# An antibody Fv against an Lrp/AsnC ligand binding domain

Let's begin with the surface our antibody covers. A lysine-bearing helix runs into a short loop of valine, proline and glycine. Beside them lie two stretches of strand and a second helical region, with both acidic and basic side chains. This patch belongs to an Lrp/AsnC ligand binding domain-containing protein from a Chloroflexota bacterium.

Here is the target: MATKAYVLLTTEPAKTKAIIAKMTKVPGVREANEVLGPYDVVLELEIERLEEMTDILRKSIRPVDGVLSTLTCVTMKPV

And here is the starting Fv: VH: QVQLQQSGTELKKPGASVKISCKATGYTFTRYVMEWIKQRPGHGLEWIGEIRPSNGKTNYNENFKGKATFTANTSSNTVYMQLSSLTSEDSAVYYCARLEPPFSLGYWGQGTLVTVSA VL: DIVMTQSQKFMSTSVGDRVSVTCKASQNIENYLAWYQEKPGQSPKTLIYSAKDRASGVPDRFTGSASGTDFTLTITNVQSEDLAEYFCQQGYGDTSTFGGGTKLEIK

This is the structural model for those sequences.
């Protein structure tokens, strides 16, 4: 069963556009949007298993040059 | 097993159009970007562009804007490339390939030969 | 527009030799570089991804290296089956480009 997750990024300002271009190509990432606020980019992900989330973060998000921090929010199922 | 199966050889006249298909099996189709590559004899590989099947977003090589158009059908797990206003310059083998993060084309279709001649 | 230059169009070598295929990017592309092998009559095959990482099933005599914008595919102990054309590709941003290719011939 697929689960929706959000990953909030802080980024080096000069690299944000390049980061978005890279993130839109990551498997499981449905959207990557630059935002105003305490974070610079919001990623919307569809994940199938929890271990997939850690793999995506470790291999495809955190290593990207200019990504300074990540905050992951996994959605709760509706009641 | 990831497989990309392309449509067969096309013989066309100048000025016509052609639509090449690339059917994907063995993975969740909407999760991966699909790229298109042109190979003319003696000219190496040329990136045409890419499509994300989940939302239809495309990126094109500037040299192919107006020439190539990508679409995807998620119910049949198939991407398409249409080439318009064909000339002899469009005679080539065309490949689809799946983009692997962080970066490579890990799976390639078998190629589709397009021949444009009067 | 990122240009990828493979300055050597043709290279000749012998079985057992060591050969290096080079590729230069026109700007910083980080590690968003792949190397492909295309043998006659076959689709291209990924050898190296992320500039340095060997793809599954690729012999360890193929290695990728990088220094700034200069990228190198090194083949040690060249075998007759390495007769192929070798291409680099960058995927740094929204668009991508290939190098012009290097044909490796085995004497």
């Amino acid at each position: 069963m697929a689960t929706k997750a959000y990953v909030l990024l802080t980024t080096e300002p000069a690299k944000t556009k390049a980061i978005i271009a890279k993130m839109t190509k990551v498997p499981g990432v449905r959207e990557a949007n630059e935002v105003l606020g305490p974070y610079d980019v919001v990623l919307e992900l569809e994940i199938e298993r929890l271990e997939e989330m850690t793999d995506i973060l470790r291999k495809s998000i955190r290593p990207v040059d200019g990504v300074l921090s990540t905050l992951t929010c996994v959605t709760m199922k509706p009641v | 097993q990831v497989q990309l199966q392309q449509s067969g050889t096309e013989l066309k006249k100048p000025g016509a159009s052609v639509k090449i298909s690339c059917k994907a099996t063995g993975y969740t189709f909407t999760r991966y970007v699909m790229e298109w590559i042109k190979q003319r004899p003696g000219h190496g590989l040329e990136w045409i562009g890419e499509i994300r099947p989940s939302n239809g977003k495309t990126n094109y090589n500037e040299n192919f804007k107006g020439k190539a158009t990508f679409t995807a059908n998620t119910s049949s797990n198939t991407v398409y490339m249409q080439l318009s206003s064909l000339t002899s310059e469009d005679s080539a083998v065309y490949y689809c390939a799946r983009l692997e993060p962080p970066f490579s084309l890990g799976y390639w279709g078998q190629g589709t030969l397009v021949t444009v001649s009067a | 527009d990122i240009v990828m230059t493979q300055s050597q169009k043709f290279m000749s070598t012998s079985v057992g030799d060591r050969v290096s295929v080079t590729c230069k990017a026109s700007q910083n592309i980080e590690n968003y570089l792949a190397w492909y092998q295309e043998k006659p009559g076959q689709s291209p095959k990924t050898l190296i991804y992320s500039a340095k990482d060997r793809a599954s099933g690729v012999p360890d005599r193929f290695t990728g290296s990088a220094s700034g914008t200069d990228f190198t595919l090194t083949i040690t102990n060249v075998q007759s089956e390495d007769l192929a054309e070798y291409f680099c590709q960058q995927g740094y941003g929204d668009t991508s480009t290939f190098g012009g290719g290097t044909k490796l011939e085995i004497k």

I'll call the binder's heavy and light chains HC and LC, with numbering sequential along each chain. Every structure here is predicted, and every binding outcome is inferred from those predictions, with nothing measured. Each candidate makes one substitution in the baseline, the best design so far.

## LC Y32L

We start in CDR-L1, where LC Tyr32 rests against target Lys22, and the substitution is to leucine. Set against the baseline, this candidate is predicted to be a far weaker binder.

It has no reliable pose, so I can't tell you what the leucine touches. Perhaps this position needs the broad face of an aromatic ring. The tyrosine stays.

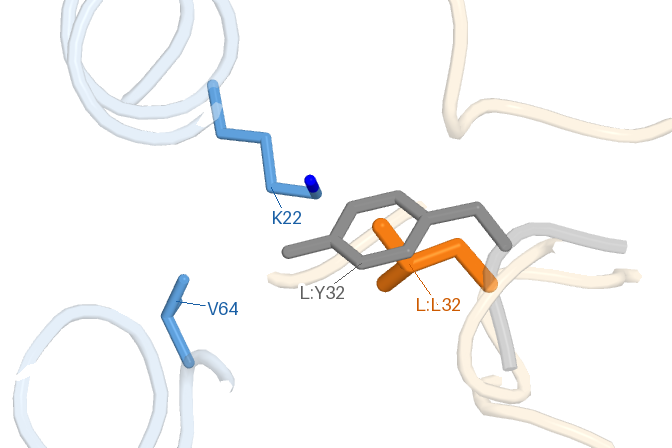
LC Y32L with target Lys22 and Val64, showing the old side chain in gray, the new one in orange and target residues in blue. Throughout, dashed lines are the polar contacts of just the one model drawn; the text goes by what most predictions agree on, which may be fewer bonds.

## LC D94R

In CDR-L3, LC Asp94 hydrogen-bonds through its backbone to target Lys25. Arginine reverses its charge. With this substitution, the binder ends up binding about as well as before in the prediction.

The backbone bond survives, which may explain the tolerance. Elsewhere, HC Thr28 meets target Glu48, HC Asn55 bonds to the backbone of target Arg30, and HC Arg31 trades a hydrogen bond with target Glu46 for one with Gly28. That rearrangement brings no net benefit, and we keep aspartate.

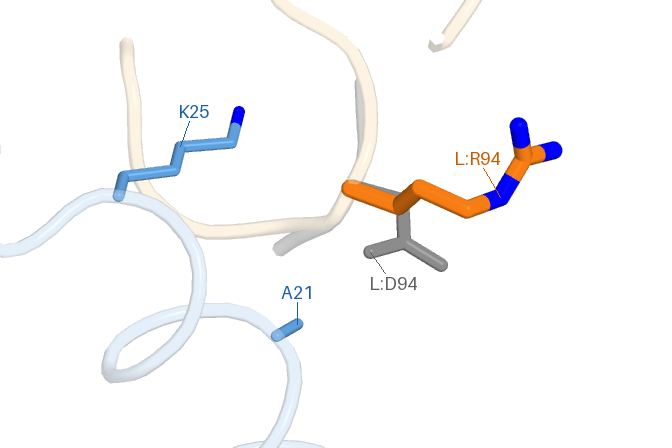
LC D94R with target Ala21 and Lys25.

## HC P102A

Now to CDR-H3, where HC Pro102 has no consistent contact with the target and becomes alanine. The prediction is that P102A may make the binder more potent than the baseline.

The alanine lies against target Lys59, and so does its neighbor HC Pro101. HC Arg31 gains a backbone bond to target Gly28 and a salt bridge with Glu48. Meanwhile, LC Glu30 loses its salt bridge to target Lys22, and LC Tyr32 and Tyr92 stop packing there. Removing the proline ring plausibly lets the loop settle toward target Lys59. This candidate becomes our baseline.

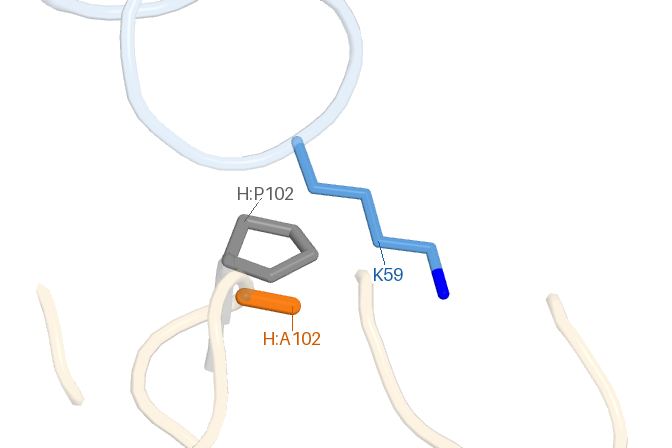
HC P102A with target Lys59, the earlier binder overlaid on the candidate's pose.

## HC F103R

Next door, HC Phe103 now nestles among target Lys22, Val26 and Ser60. This candidate puts arginine there. When we assess binding, it is predicted to hold the target less strongly than the baseline.

The arginine leans on target Lys25, with its positive charge close to both that lysine and Lys22. LC Gly91 also loses its backbone bond to target Lys22. The likely cost is lost ring packing, compounded by repulsion, and we keep phenylalanine.

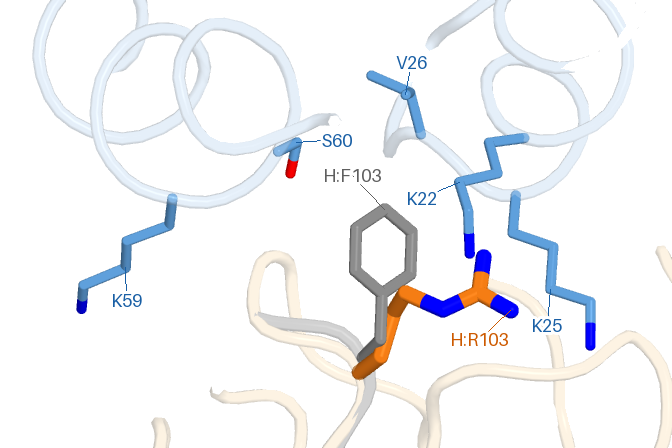
HC F103R with target Lys22, Lys25, Val26, Lys59 and Ser60.

## HC F103L

Suppose the same ring, between target Lys22, Val26 and Ser60, gives way to leucine. The computed verdict on F103L is a large loss.

Of those partners, leucine reaches only Lys22. LC Tyr32 and Tyr92 return to that lysine, but HC Pro101 lets go of target Lys59 and Ser60, and LC Tyr49, a framework residue, also leaves Lys59. Hydrophobicity alone seems insufficient: the ring's shape may seat the whole loop. The baseline stands.

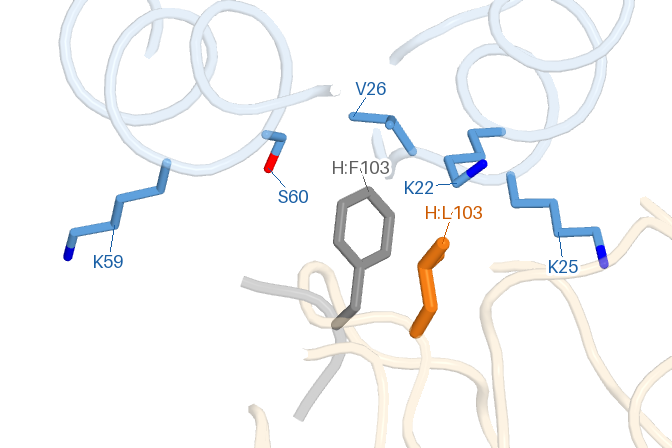
HC F103L with target Lys22, Lys25, Val26, Lys59 and Ser60.

## HC R31S

In CDR-H1, HC Arg31 forms salt bridges with target Glu48 and Glu52, lies against Glu48, and hydrogen-bonds to the backbones of Glu46 and Gly28. Here it shrinks to serine. For this candidate, predicted affinity stays level with the baseline.

Serine keeps only the backbone-to-backbone bond with target Gly28, while LC Tyr32 picks up target Lys22. Salt bridges often barely repay the cost of taking charges out of water, which could be why these are dispensable. With nothing gained, arginine stays.

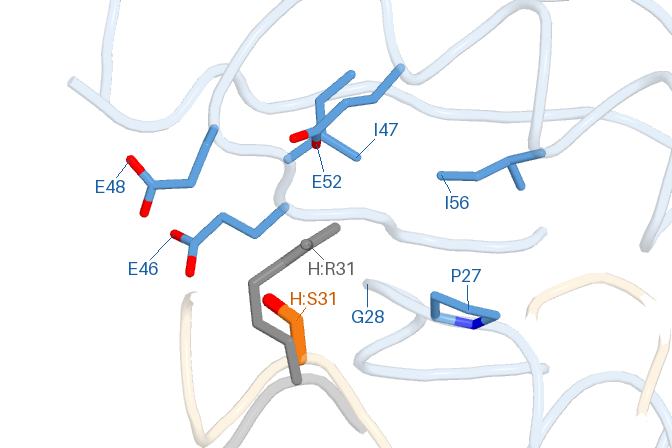
HC R31S with target residues including Gly28, Glu46, Glu48 and Glu52.

## HC Y32T

One step along, HC Tyr32 sits against target Pro27, and it becomes threonine. Compared with the baseline, the Y32T candidate is a weaker binder in the prediction.

Threonine only grazes the proline. Aromatic rings pair well with proline rings, and a short, branched side chain probably cannot supply that surface. We keep tyrosine.

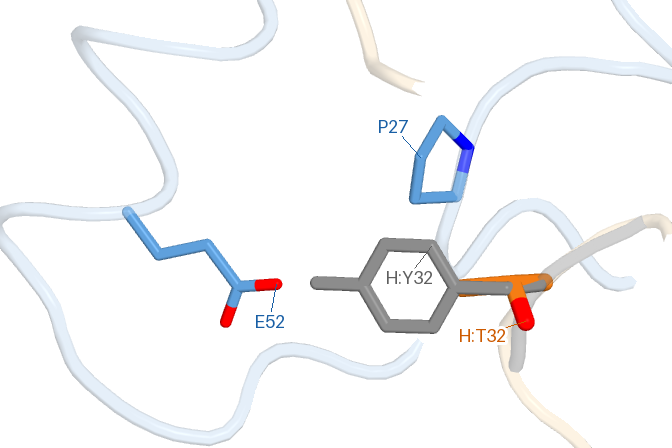
HC Y32T with target Pro27 and Glu52.

## HC L99W

Back in CDR-H3, HC Leu99 touches target Lys25, and this candidate enlarges it to tryptophan. With L99W, modelled binding ends up far worse.

Tryptophan still touches the lysine, and HC Glu35 even gains a salt bridge to it. But LC Asp94 loses its backbone bond to that same lysine, and LC Tyr49 comes off target Lys59. My reading is that the extra bulk disturbs how the two chains fit around target Lys25. Leucine stays.

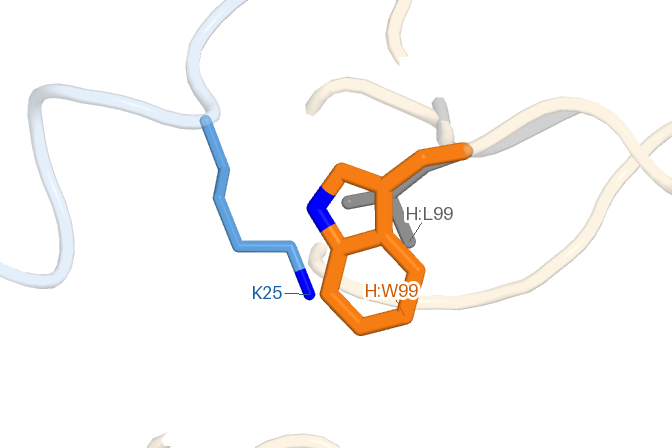
HC L99W with target Lys25.

## LC D94E

We return to LC Asp94 and its backbone bond to target Lys25. Glutamate keeps the charge and adds a methylene. By the prediction, D94E may leave the binder just as potent as the baseline.

The bond persists and no other contact changes. Aspartate, arginine and glutamate all perform alike, which suggests the backbone does the main work here. The baseline is unchanged.

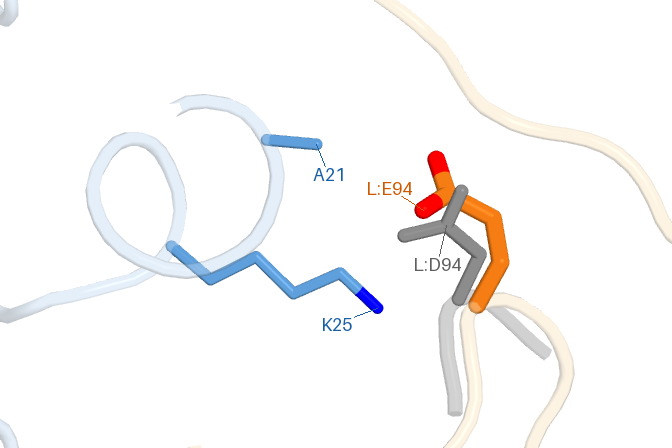
LC D94E with target Ala21 and Lys25.

## HC F103M

Here is HC Phe103 again, against target Lys22, Val26 and Ser60, this time replaced by flexible methionine. Assessed for binding, the candidate is expected to hold on less strongly than the baseline.

Methionine settles on target Lys25 instead. HC Pro101 and LC Tyr49 lose target Lys59, and HC Arg31 loses its salt bridge with target Glu48. Neither arginine, leucine nor methionine spans the ring's partners, so a flat, rigid shape looks important. Phenylalanine remains.

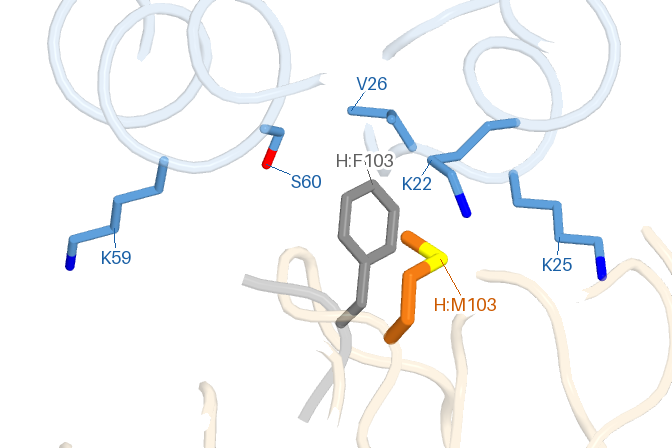
HC F103M with target Lys22, Lys25, Val26, Lys59 and Ser60.

## HC L99K

Now HC Leu99, lying against target Lys25, becomes a lysine itself. The predicted verdict on L99K is a loss.

The packing gives way to two positive charges close together, and a regained contact between LC Tyr32 and target Lys22 does not make up for it. Taken with tryptophan, this points to a nonpolar side chain of moderate size, and we keep leucine.

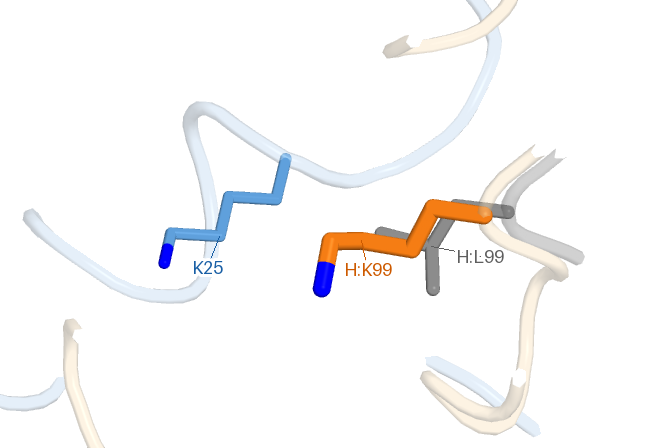
HC L99K with target Lys25.

## HC E50K

In CDR-H2, HC Glu50 lies along target Lys25 and forms a salt bridge with it. The substitution is to lysine. For this candidate, computed affinity falls far below the baseline.

The new side chain hardly meets target Lys25, and HC Arg31 loses its hold on target Glu46 and Glu48. LC Tyr32 and Tyr92 gain target Lys22, and LC Gly91 bonds to target Lys25, without rescuing the result. Most likely that lysine needs its acidic partner. Glutamate stays.

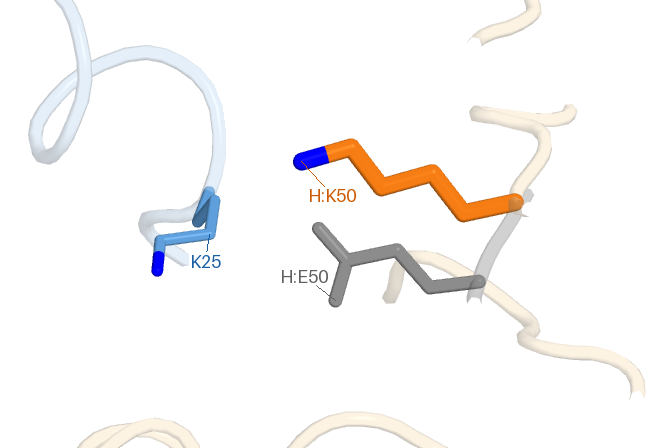
HC E50K with target Lys25.

## HC Y32L

Let's revisit HC Tyr32, on target Pro27, with leucine as the replacement. Set against the baseline, this candidate is modelled as a far weaker binder.

Leucine still contacts the proline, but HC Phe103 loses target Val26 and LC Tyr49 loses target Lys59. The aromatic ring may help position neighboring CDR-H3, though the contacts don't fully explain why leucine fares so poorly. We stay with tyrosine.

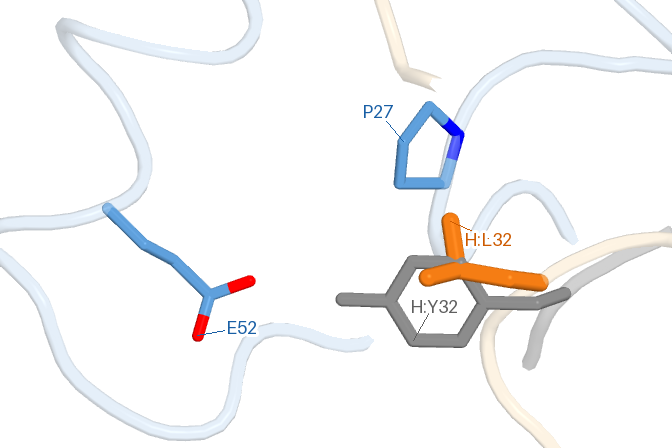
HC Y32L with target Pro27 and Glu52.

## HC P101A

In CDR-H3, HC Pro101 touches target Pro27 and Lys59, and its backbone bonds to target Ser60. It becomes alanine. With P101A, the binder ends up with better predicted binding.

Alanine makes the very same contacts, so they don't explain the gain. Possibly a less constrained backbone makes them with less strain. We carry P101A forward alongside P102A as the new baseline.

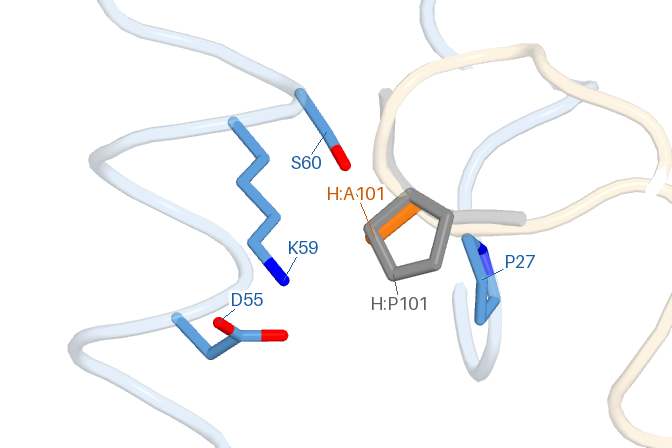
HC P101A with target Pro27, Asp55, Lys59 and Ser60.

## HC V33I

HC Val33, in CDR-H1, is another residue resting on target Lys25. Isoleucine adds one carbon. V33I is expected to leave the binder about as potent as the baseline.

Isoleucine keeps the lysine contact, while LC Tyr32 shifts from target Pro63 to Lys22. There seems to be room for the extra carbon but no reward for it, so valine stays.

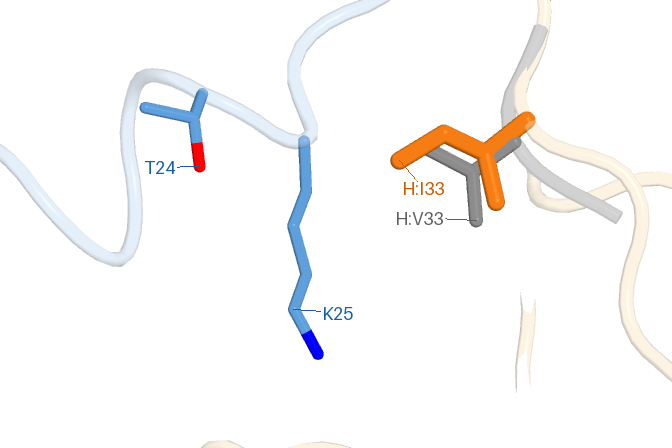
HC V33I with target Thr24 and Lys25.

## HC A102Y

HC Ala102 sits against target Lys59, and this candidate puts tyrosine in its place. On assessment, it is predicted to bind less strongly than the baseline.

Despite its size, tyrosine scarcely brushes the lysine. LC Tyr49 loses that lysine too, and LC Tyr32 moves from target Pro63 to Lys22. Since alanine beats both proline and tyrosine, a close approach probably needs something small and unconstrained. We keep alanine.

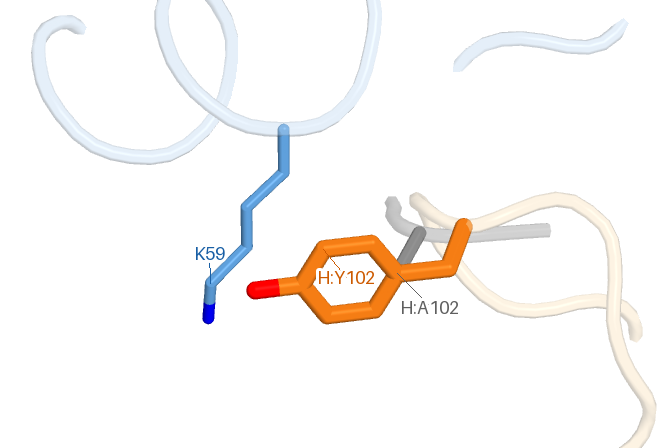
HC A102Y with target Lys59.

## LC Y32F

In the current baseline, LC Tyr32 of CDR-L1 lies on target Pro63 and Val64 and hydrogen-bonds to the backbone of target Lys59. Phenylalanine removes its hydroxyl. The computed verdict on Y32F is a gain.

The hydrogen bond goes, the ring keeps both nonpolar partners, and HC Arg52 gains a bond to the backbone of target Arg30. Perhaps the hydroxyl costs more to bury than its bond returns. Leucine's poor showing, although in the starting design, also suggests that the ring is what counts. We carry this substitution forward.

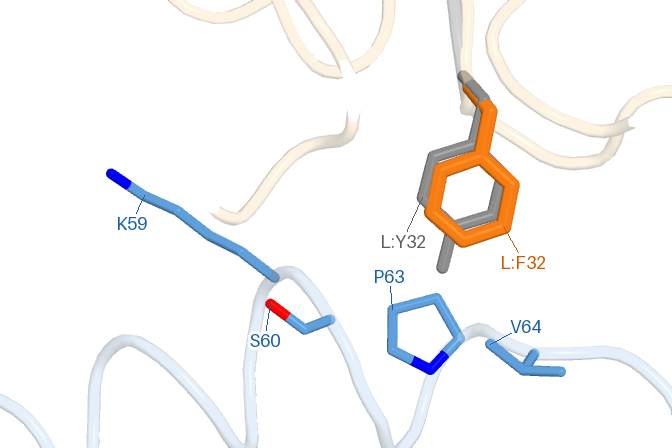
LC Y32F with target Lys59, Ser60, Pro63 and Val64.

## HC P101A, HC P102A and LC Y32F together

The best design overall carries these three substitutions. It is predicted to bind far better than the start, and its interface is modelled with confidence.

Here is its sequence: VH: QVQLQQSGTELKKPGASVKISCKATGYTFTRYVMEWIKQRPGHGLEWIGEIRPSNGKTNYNENFKGKATFTANTSSNTVYMQLSSLTSEDSAVYYCARLEAAFSLGYWGQGTLVTVSA VL: DIVMTQSQKFMSTSVGDRVSVTCKASQNIENFLAWYQEKPGQSPKTLIYSAKDRASGVPDRFTGSASGTDFTLTITNVQSEDLAEYFCQQGYGDTSTFGGGTKLEIK

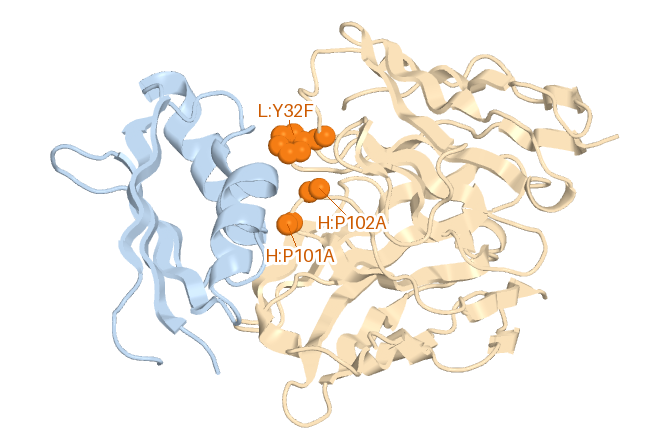
The whole final complex, with the target in pale blue, the binder in pale orange and side chains that differ from the start as orange spheres.

So what does this target want? Around target Lys25, the predictions favor an acid at HC 50 and a medium nonpolar side chain at HC 99. They favor aromatic rings in three places: HC Tyr32 on target Pro27, HC Phe103 among target Lys22, Lys25, Val26 and Ser60, and LC Phe32 on target Pro63 and Val64. Against target Lys59, they prefer alanine to proline at both HC 101 and HC 102.

There is some freedom at HC 31 and LC 94, where backbone bonds survive the substitutions tried, and HC 33 accepts valine or isoleucine. What the predictions tell us to avoid is positive charge at HC 50, 99 or 103 beside the target's lysines, bulky rings at HC 99 or 102, and nonaromatic replacements for any of those three rings.